The target is a DUF427 domain-containing protein.

Target sequence: MSQTPAIRIEPEPRAVQILFHDAVIGSTKRALKLIEGSREPVYYIPREDVEMAFFQDSDRTTTCPHKGEARYWSISAEGYAAENAVWSYEQPKEAARAIAGHLAFYPDKVRIAVAEDR

Starting minibinder sequence: SETYELEPDEKKLTITMRHRYPNGKIKIRIEFFKSKKELLEKIEKVKEIGRKNGFIVFSTNYGYLLQKR

All the structures and binding changes described here are computed predictions, not laboratory observations.

Q: In step 1, what are the binder mutations Glu5Phe and Ser59Pro likely to do to binding?

A: Likely diminish it greatly, so the starting sequence remains the best design so far. There, the binder's Glu5, on strand 1, forms a salt bridge with the target's Arg111. Its Ser59, on strand 4, pairs backbone to backbone with the target's Val114 and hydrogen-bonds to the target's Glu116. The variant cannot be placed reliably on the target. Proline lacks both a backbone NH and a hydroxyl, so it plausibly disrupts those bonds, though the loss of Glu5 may also count.

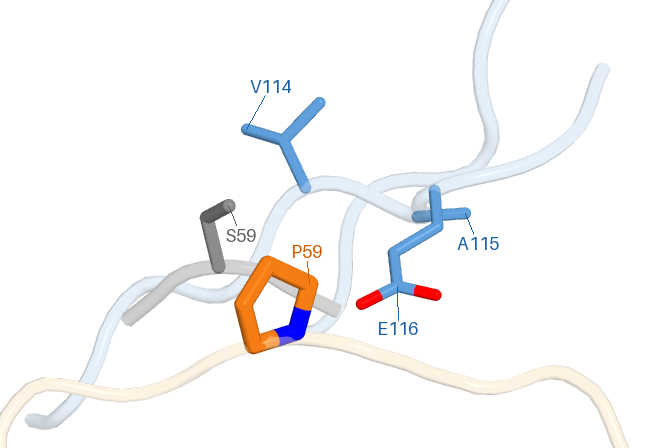
Ser59Pro beside the target's Val114, Ala115 and Glu116, with the old side chain gray, the new one orange and target residues blue. The close-ups each come from a single predicted structure, whose polar contacts are dashed; the text goes by what most predictions agree on, which may be fewer bonds.

Q: What's the predicted binding verdict on step 2, Glu5Leu with Glu7Lys and Ile43Val?

A: Unfavorable: weaker binding. Leucine cannot keep Glu5's salt bridge to the target's Arg111, while the binder's Glu7 (strand 1) and Ile43 (helix 1) have no lasting contacts to lose. No dependable bound structure emerges, but removing both acids may make strand 1 a poorer neighbour for that arginine.

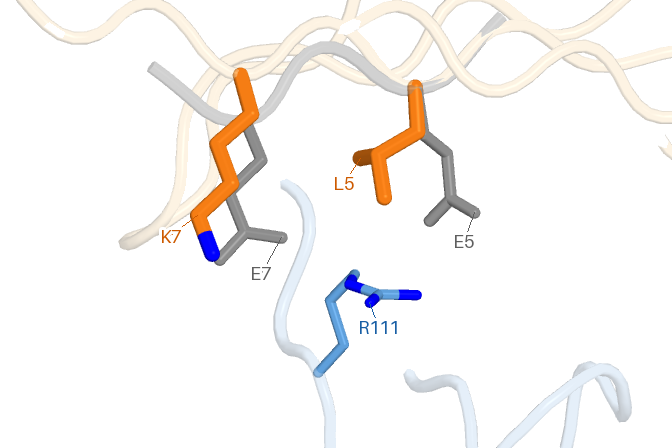
Glu5Leu and Glu7Lys, shown with the target's Arg111.

Q: Where is step 3, with Glu5Lys, Arg20Ala and Tyr62Phe, expected to stand relative to the best design so far?

A: Behind it. The mutations remove the binder's side of the salt bridges from Glu5 to the target's Arg111 and from Arg20, on strand 2, to the target's Asp22. The binder's Tyr62, a loop residue resting against that same arginine, loses its hydroxyl. The modelled complex is too uncertain to show which loss matters.

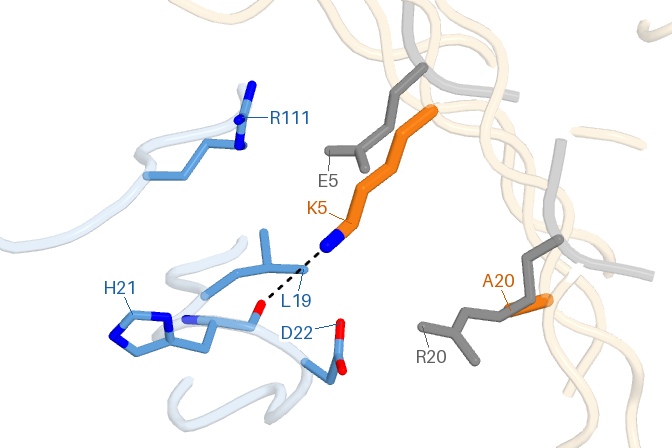
Glu5Lys and Arg20Ala with the target's Leu19, His21, Asp22 and Arg111.

Q: Do Glu5Arg and Glu48Lys, in step 4, make this a weaker binder?

A: No, it is predicted to be a much stronger one, and both mutations are carried forward. Arg5 gives up the salt bridge to the target's Arg111 but lies against it despite their like charges. It also forms a salt bridge with the target's Asp22 and a hydrogen bond to the backbone of the target's His21. Meanwhile the binder's Glu7 takes over the bridge to Arg111, its Arg18 gains one to Asp22, and its Asn61 adds a hydrogen bond to the backbone of the target's Val110.

Binder position 48, on helix 1, stays out of regular contact. The rearranged charge pairs around Arg5 are therefore the likelier cause, although neither mutation is tested alone.

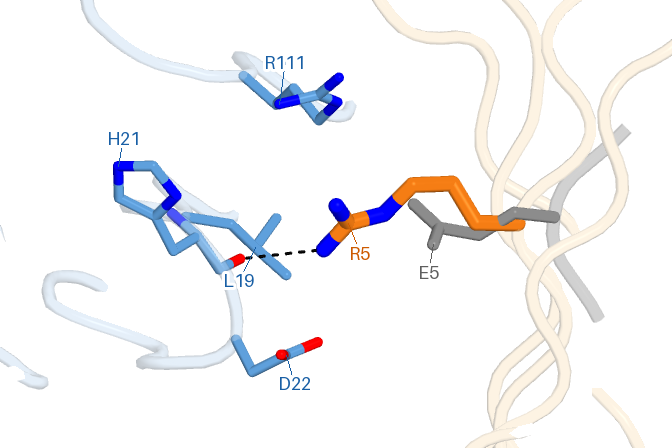
Glu5Arg with the target's Leu19, His21, Asp22 and Arg111.

Q: In step 5, what are Glu7Val and Arg51Lys likely to do to binding?

A: Likely diminish it sharply. Val7 drops the salt bridge to the target's Arg111. On helix 1, the binder's Arg51 bridges to the target's Glu116 and Asp117, whereas lysine, with its smaller charged tip, keeps only Asp117. The binder's Asn61 also loses its hydrogen bonds to the backbone of the target's Val110 and Ile112. New contact between the binder's Thr60 and the target's Arg111 apparently cannot compensate.

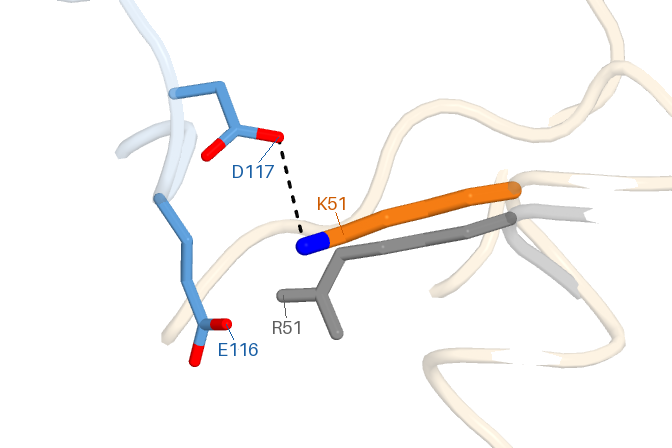
Arg51Lys with the target's Glu116 and Asp117.

Q: What's the computed binding verdict on step 6, Ile56Leu with Gln67Leu?

A: Unfavorable: weaker binding. The binder's Gln67, on strand 5, hydrogen-bonds to the target's Gln17, which nonpolar leucine only grazes. On strand 4, Ile56 brushes the target's Ala115, and Leu56 loses even that. The missing hydrogen bond seems the larger cost.

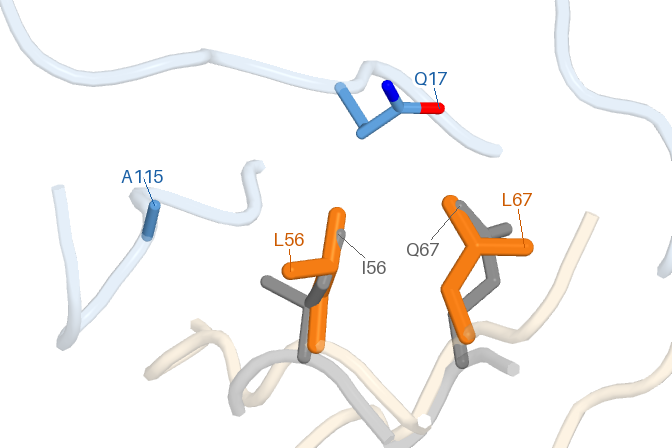
Gln67Leu and Ile56Leu with the target's Gln17 and Ala115.

Q: Where does step 7, with Arg5Leu, Leu40Lys and Arg51Lys, stand against the best design so far in predicted binding?

A: Behind it. Leu5 still leans on the target's Arg111 but cannot make arginine's polar links to the target's His21 and Asp22. Lys51 again holds the target's Asp117 without Glu116, and binder position 40, on helix 1, has no persistent contact either way. Lost polar contacts at either 5 or 51 could explain the decline.

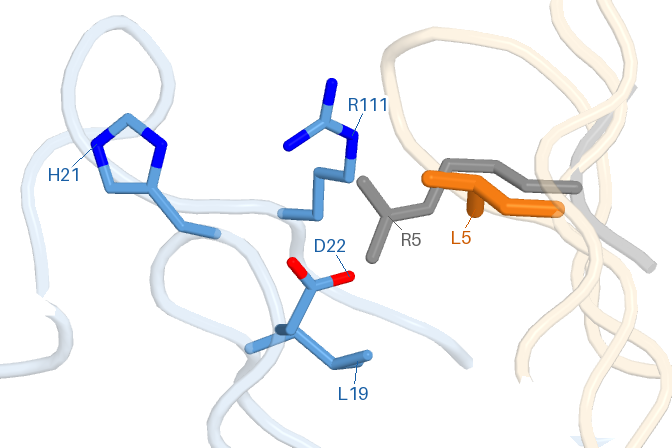
Arg5Leu with the target's Leu19, His21, Asp22 and Arg111.

Q: Do Arg20Leu and Lys47Asp, in step 8, make this a weaker binder?

A: Yes, far weaker by prediction. The binder's Lys47, on helix 1, forms a salt bridge with the target's Glu116, while its Arg20 at this stage only skims the target's Asp22. The variant has no trustworthy bound arrangement to inspect, but aspartate at 47 would plausibly turn attraction into repulsion.

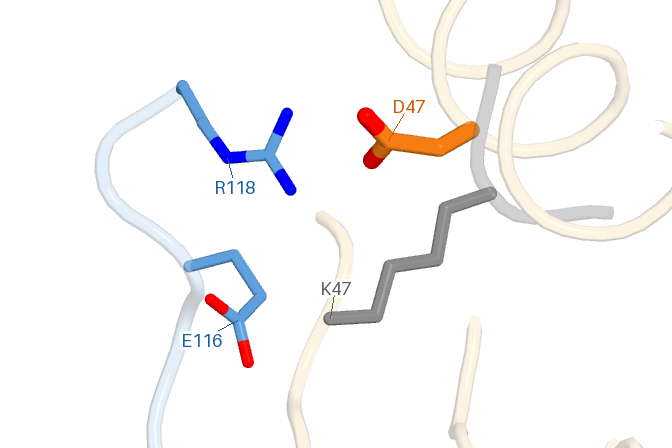
Lys47Asp with the target's Glu116 and Arg118.

Q: In step 9, what are Glu7Val and Val57Pro likely to do to binding?

A: Likely diminish it greatly. Val7 again forfeits the salt bridge to the target's Arg111. On strand 4, Pro57 retains the backbone hydrogen bond with the target's Glu116 but loses valine's packing against it. Glu7Val now appears in two large setbacks, which suggests the acid matters, though it has a companion mutation each time.

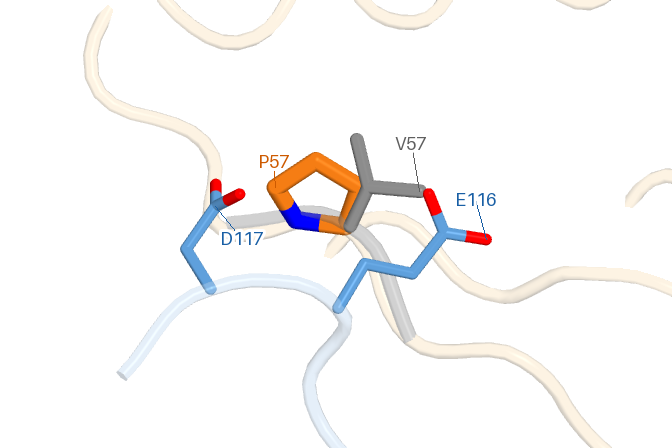
Val57Pro with the target's Glu116 and Asp117.

Q: What's the predicted binding verdict on step 10, Lys47Gln with Arg51Met?

A: Strongly unfavorable: much weaker binding. Both helix positions become neutral and let go of the target's Glu116 and Asp117. Farther away, the binder's Arg5 comes off the target's Arg111, and its Tyr62 loses a hydrogen bond to the backbone of the target's Pro107. The binder's Ile26 and Asn61 gain packing against the target's Asp22 and Arg111, respectively, yet this seems a poor trade for positive charge facing an acidic patch.

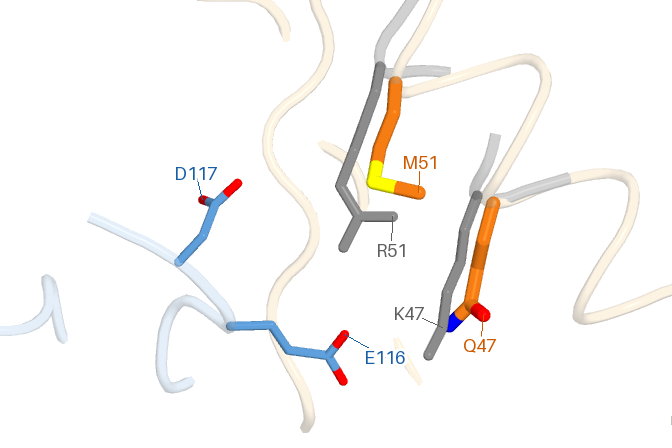
Arg51Met and Lys47Gln with the target's Glu116 and Asp117.

Q: Where is step 11, with Phe58Asp, Tyr62Ile and Leu65Pro, expected to stand relative to the best design so far?

A: Far behind it. The binder's Phe58, on strand 4, spreads across the target's Ala15, Gln17, Ala113, Val114 and Ala115. Its Tyr62 contacts the target's Pro107 and Arg111, and its Leu65, on strand 5, sits against the target's Leu19. The variant finds no convincing placement. Aspartate on a largely nonpolar surface and proline within a strand are both plausible causes, and losing the tyrosine may add to them.

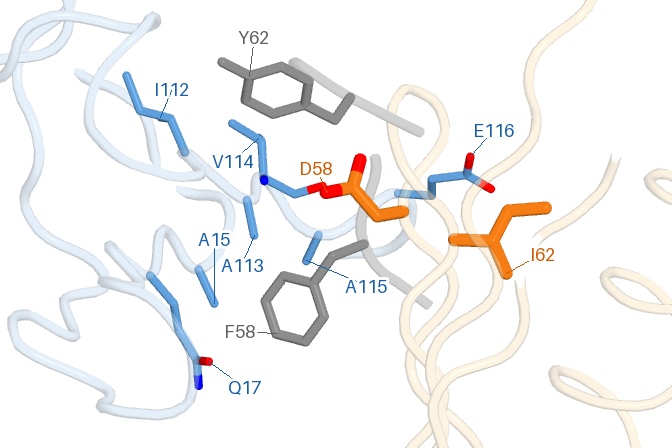
Phe58Asp and Tyr62Ile, overlaid on the earlier design's pose, with the target's Ala15, Gln17 and Ile112 through Glu116.

Q: Does Asn61Gln, in step 12, make this a weaker binder?

A: No, a stronger one in the prediction, and it becomes the best design so far. Like asparagine, glutamine in this binder loop hydrogen-bonds to the backbone of the target's Pro107, Val110 and Ile112. The backbone-to-backbone bond with Ile112 goes, but Gln61 now lies along the target's Arg111, and the binder's Thr60 settles against Arg111 and Ile112. The extra methylene seems to allow closer packing while keeping the amide engaged.

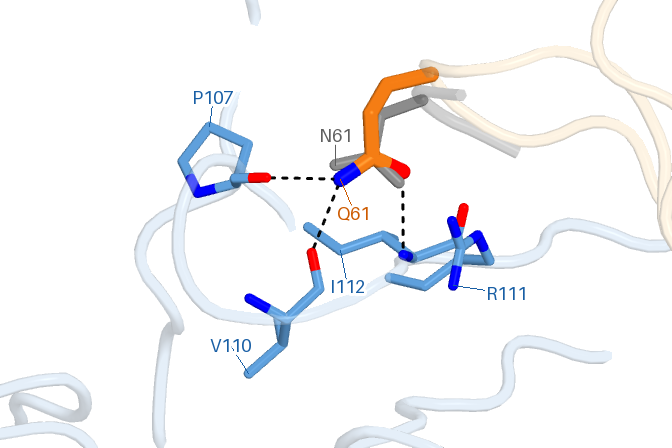
Asn61Gln with the target's Pro107, Val110, Arg111 and Ile112.

Q: In step 13, what's Thr60Gln likely to do to binding?

A: Likely diminish it severely. The binder's Thr60 nestles against the target's Arg111, Ile112 and Ala113, of which glutamine keeps only Ala113. The effect spreads: the binder's Arg5 loses its links to the target's His21 and Asp22, and its Gln61 loses the bond to the target's Pro107. The same loop that welcomes a longer side chain at 61 appears to need a compact one at 60.

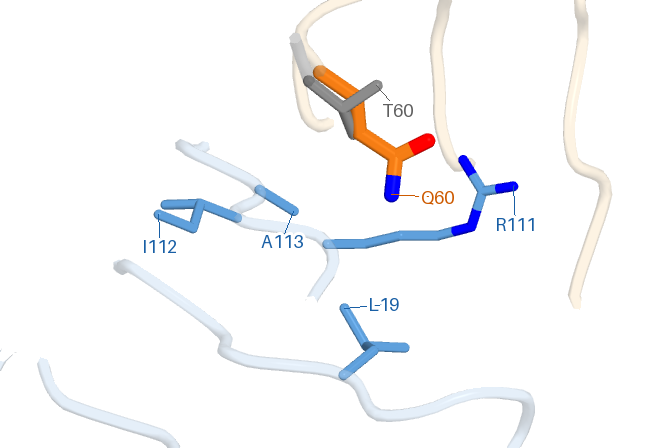
Thr60Gln with the target's Leu19, Arg111, Ile112 and Ala113.

Q: What's the computed binding verdict on step 14, Glu7Asp with Arg20Asn and Gln61Met?

A: Strongly unfavorable: much weaker binding. Met61 touches the target's Pro107 but, having no amide, loses the hydrogen bonds to the target's backbone. It also leaves the target's Arg111, and the binder's Thr60 slips off the target's Ile112. The binder's Arg20, which by now has both packing and a salt bridge with the target's Asp22, becomes an asparagine that hardly reaches it. Asp7 preserves the bridge to Arg111, so positions 20 and 61 are the likelier causes.

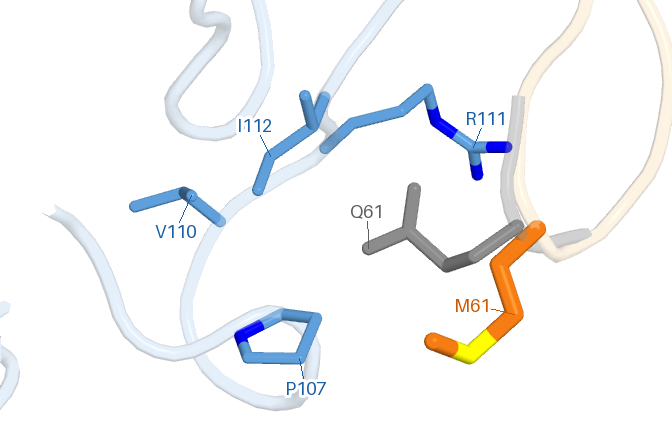
Gln61Met with the target's Pro107, Val110, Arg111 and Ile112.

Q: Where does step 15, Arg20Tyr, stand against the best design so far in predicted binding?

A: Behind it. Tyrosine still presses against the target's Asp22, but offers a hydrogen bond in place of a salt bridge. The binder's Arg5 and Arg18 lose their bridges to that aspartate too, suggesting that the arginines work as a cluster that a neutral donor does not sustain.

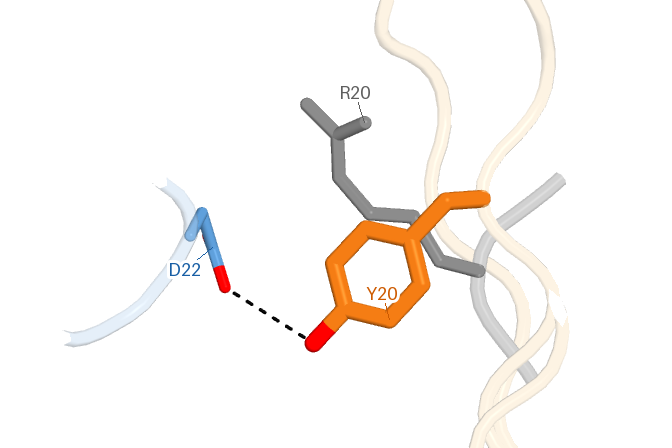
Arg20Tyr with the target's Asp22.

Q: Do Lys47Arg and Phe58Ile, in step 16, make this a weaker binder?

A: Yes, it is expected to be far weaker. Arginine keeps the charge that Lys47 presents to the target's Glu116, and isoleucine remains hydrophobic, yet no reliable complex is obtained. Isoleucine may fail to cover the broad target surface under the Phe58 ring, although the bulkier arginine cannot be ruled out.

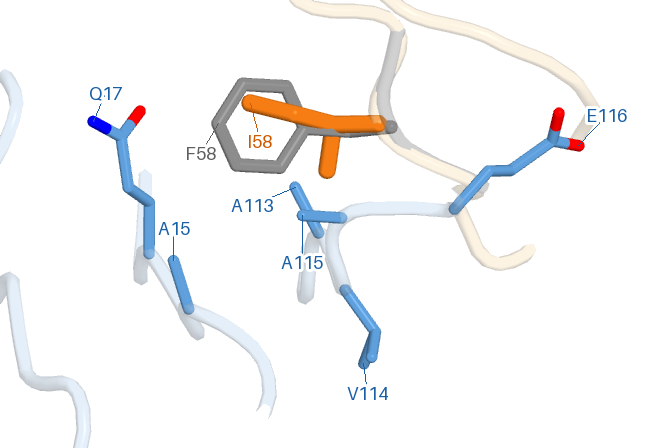
Phe58Ile, overlaid on the earlier design's pose, with the target's Ala15, Gln17 and Ala113 through Glu116.

Q: In step 17, what are Thr14Lys, Pro22Asp and Phe32Lys likely to do to binding?

A: Likely enhance it, and all three are kept. These binder positions lie on strand 2, in a loop and on strand 3, respectively. Each gains a charge, but none consistently touches the target before or after, so the contacts do not explain the gain.

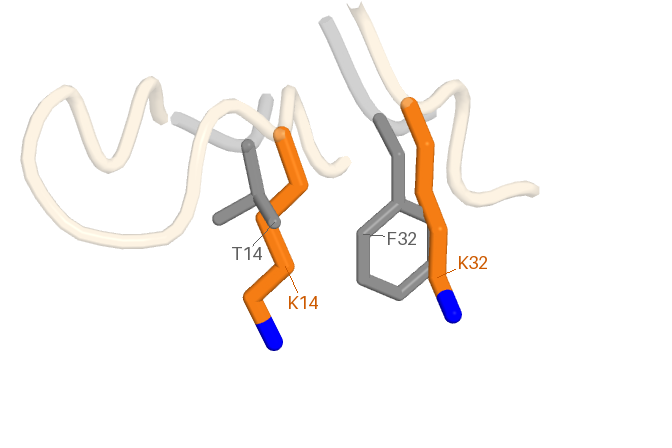
Thr14Lys and Phe32Lys, with no target residue near enough to be drawn.

The best design overall combines Glu5Arg, Thr14Lys, Pro22Asp, Phe32Lys, Glu48Lys and Asn61Gln. It is predicted to bind much better than the start, with a confidently modelled interface.

Final sequence: SETYRLEPDEKKLKITMRHRYDNGKIKIRIEKFKSKKELLEKIEKVKKIGRKNGFIVFSTQYGYLLQKR

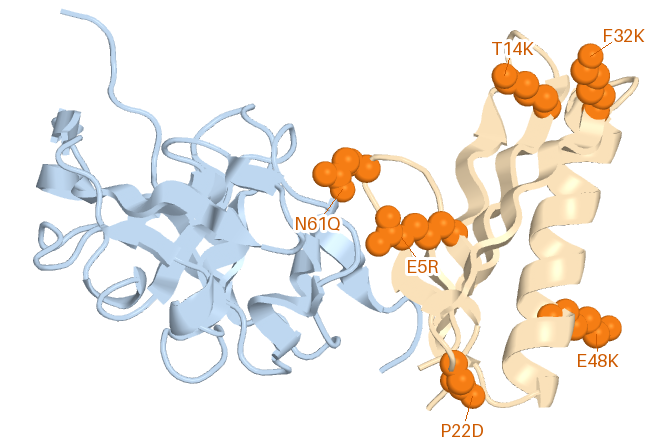
The whole final complex, with the target pale blue, the binder pale orange and side chains that differ from the start as orange spheres.

For this target, the predictions favor a binder strand that pairs with the target's backbone at Val114 and Glu116, as Ser59 and Val57 do here, with a broad aromatic side chain between them at 58. In the following binder loop they favor compact threonine at 60 and glutamine at 61, whose amide reaches the target's backbone. The binder's Tyr62 and Leu65 add packing, and its Gln67 supplies a polar partner for the target's Gln17.

Around that core, the predictions favor matched charges: arginines at binder positions 5, 18 and 20 for the target's Asp22, an acid at 7 for the target's Arg111, and lysine at 47 with arginine at 51 for the target's Glu116 and Asp117. Single mutations argue against glutamine at 60 and tyrosine at 20. Combined mutations suggest, less directly, avoiding neutralized or reversed charges at these sites, proline in the contacting strands, and loss of the ring at 58 or the amide at 61.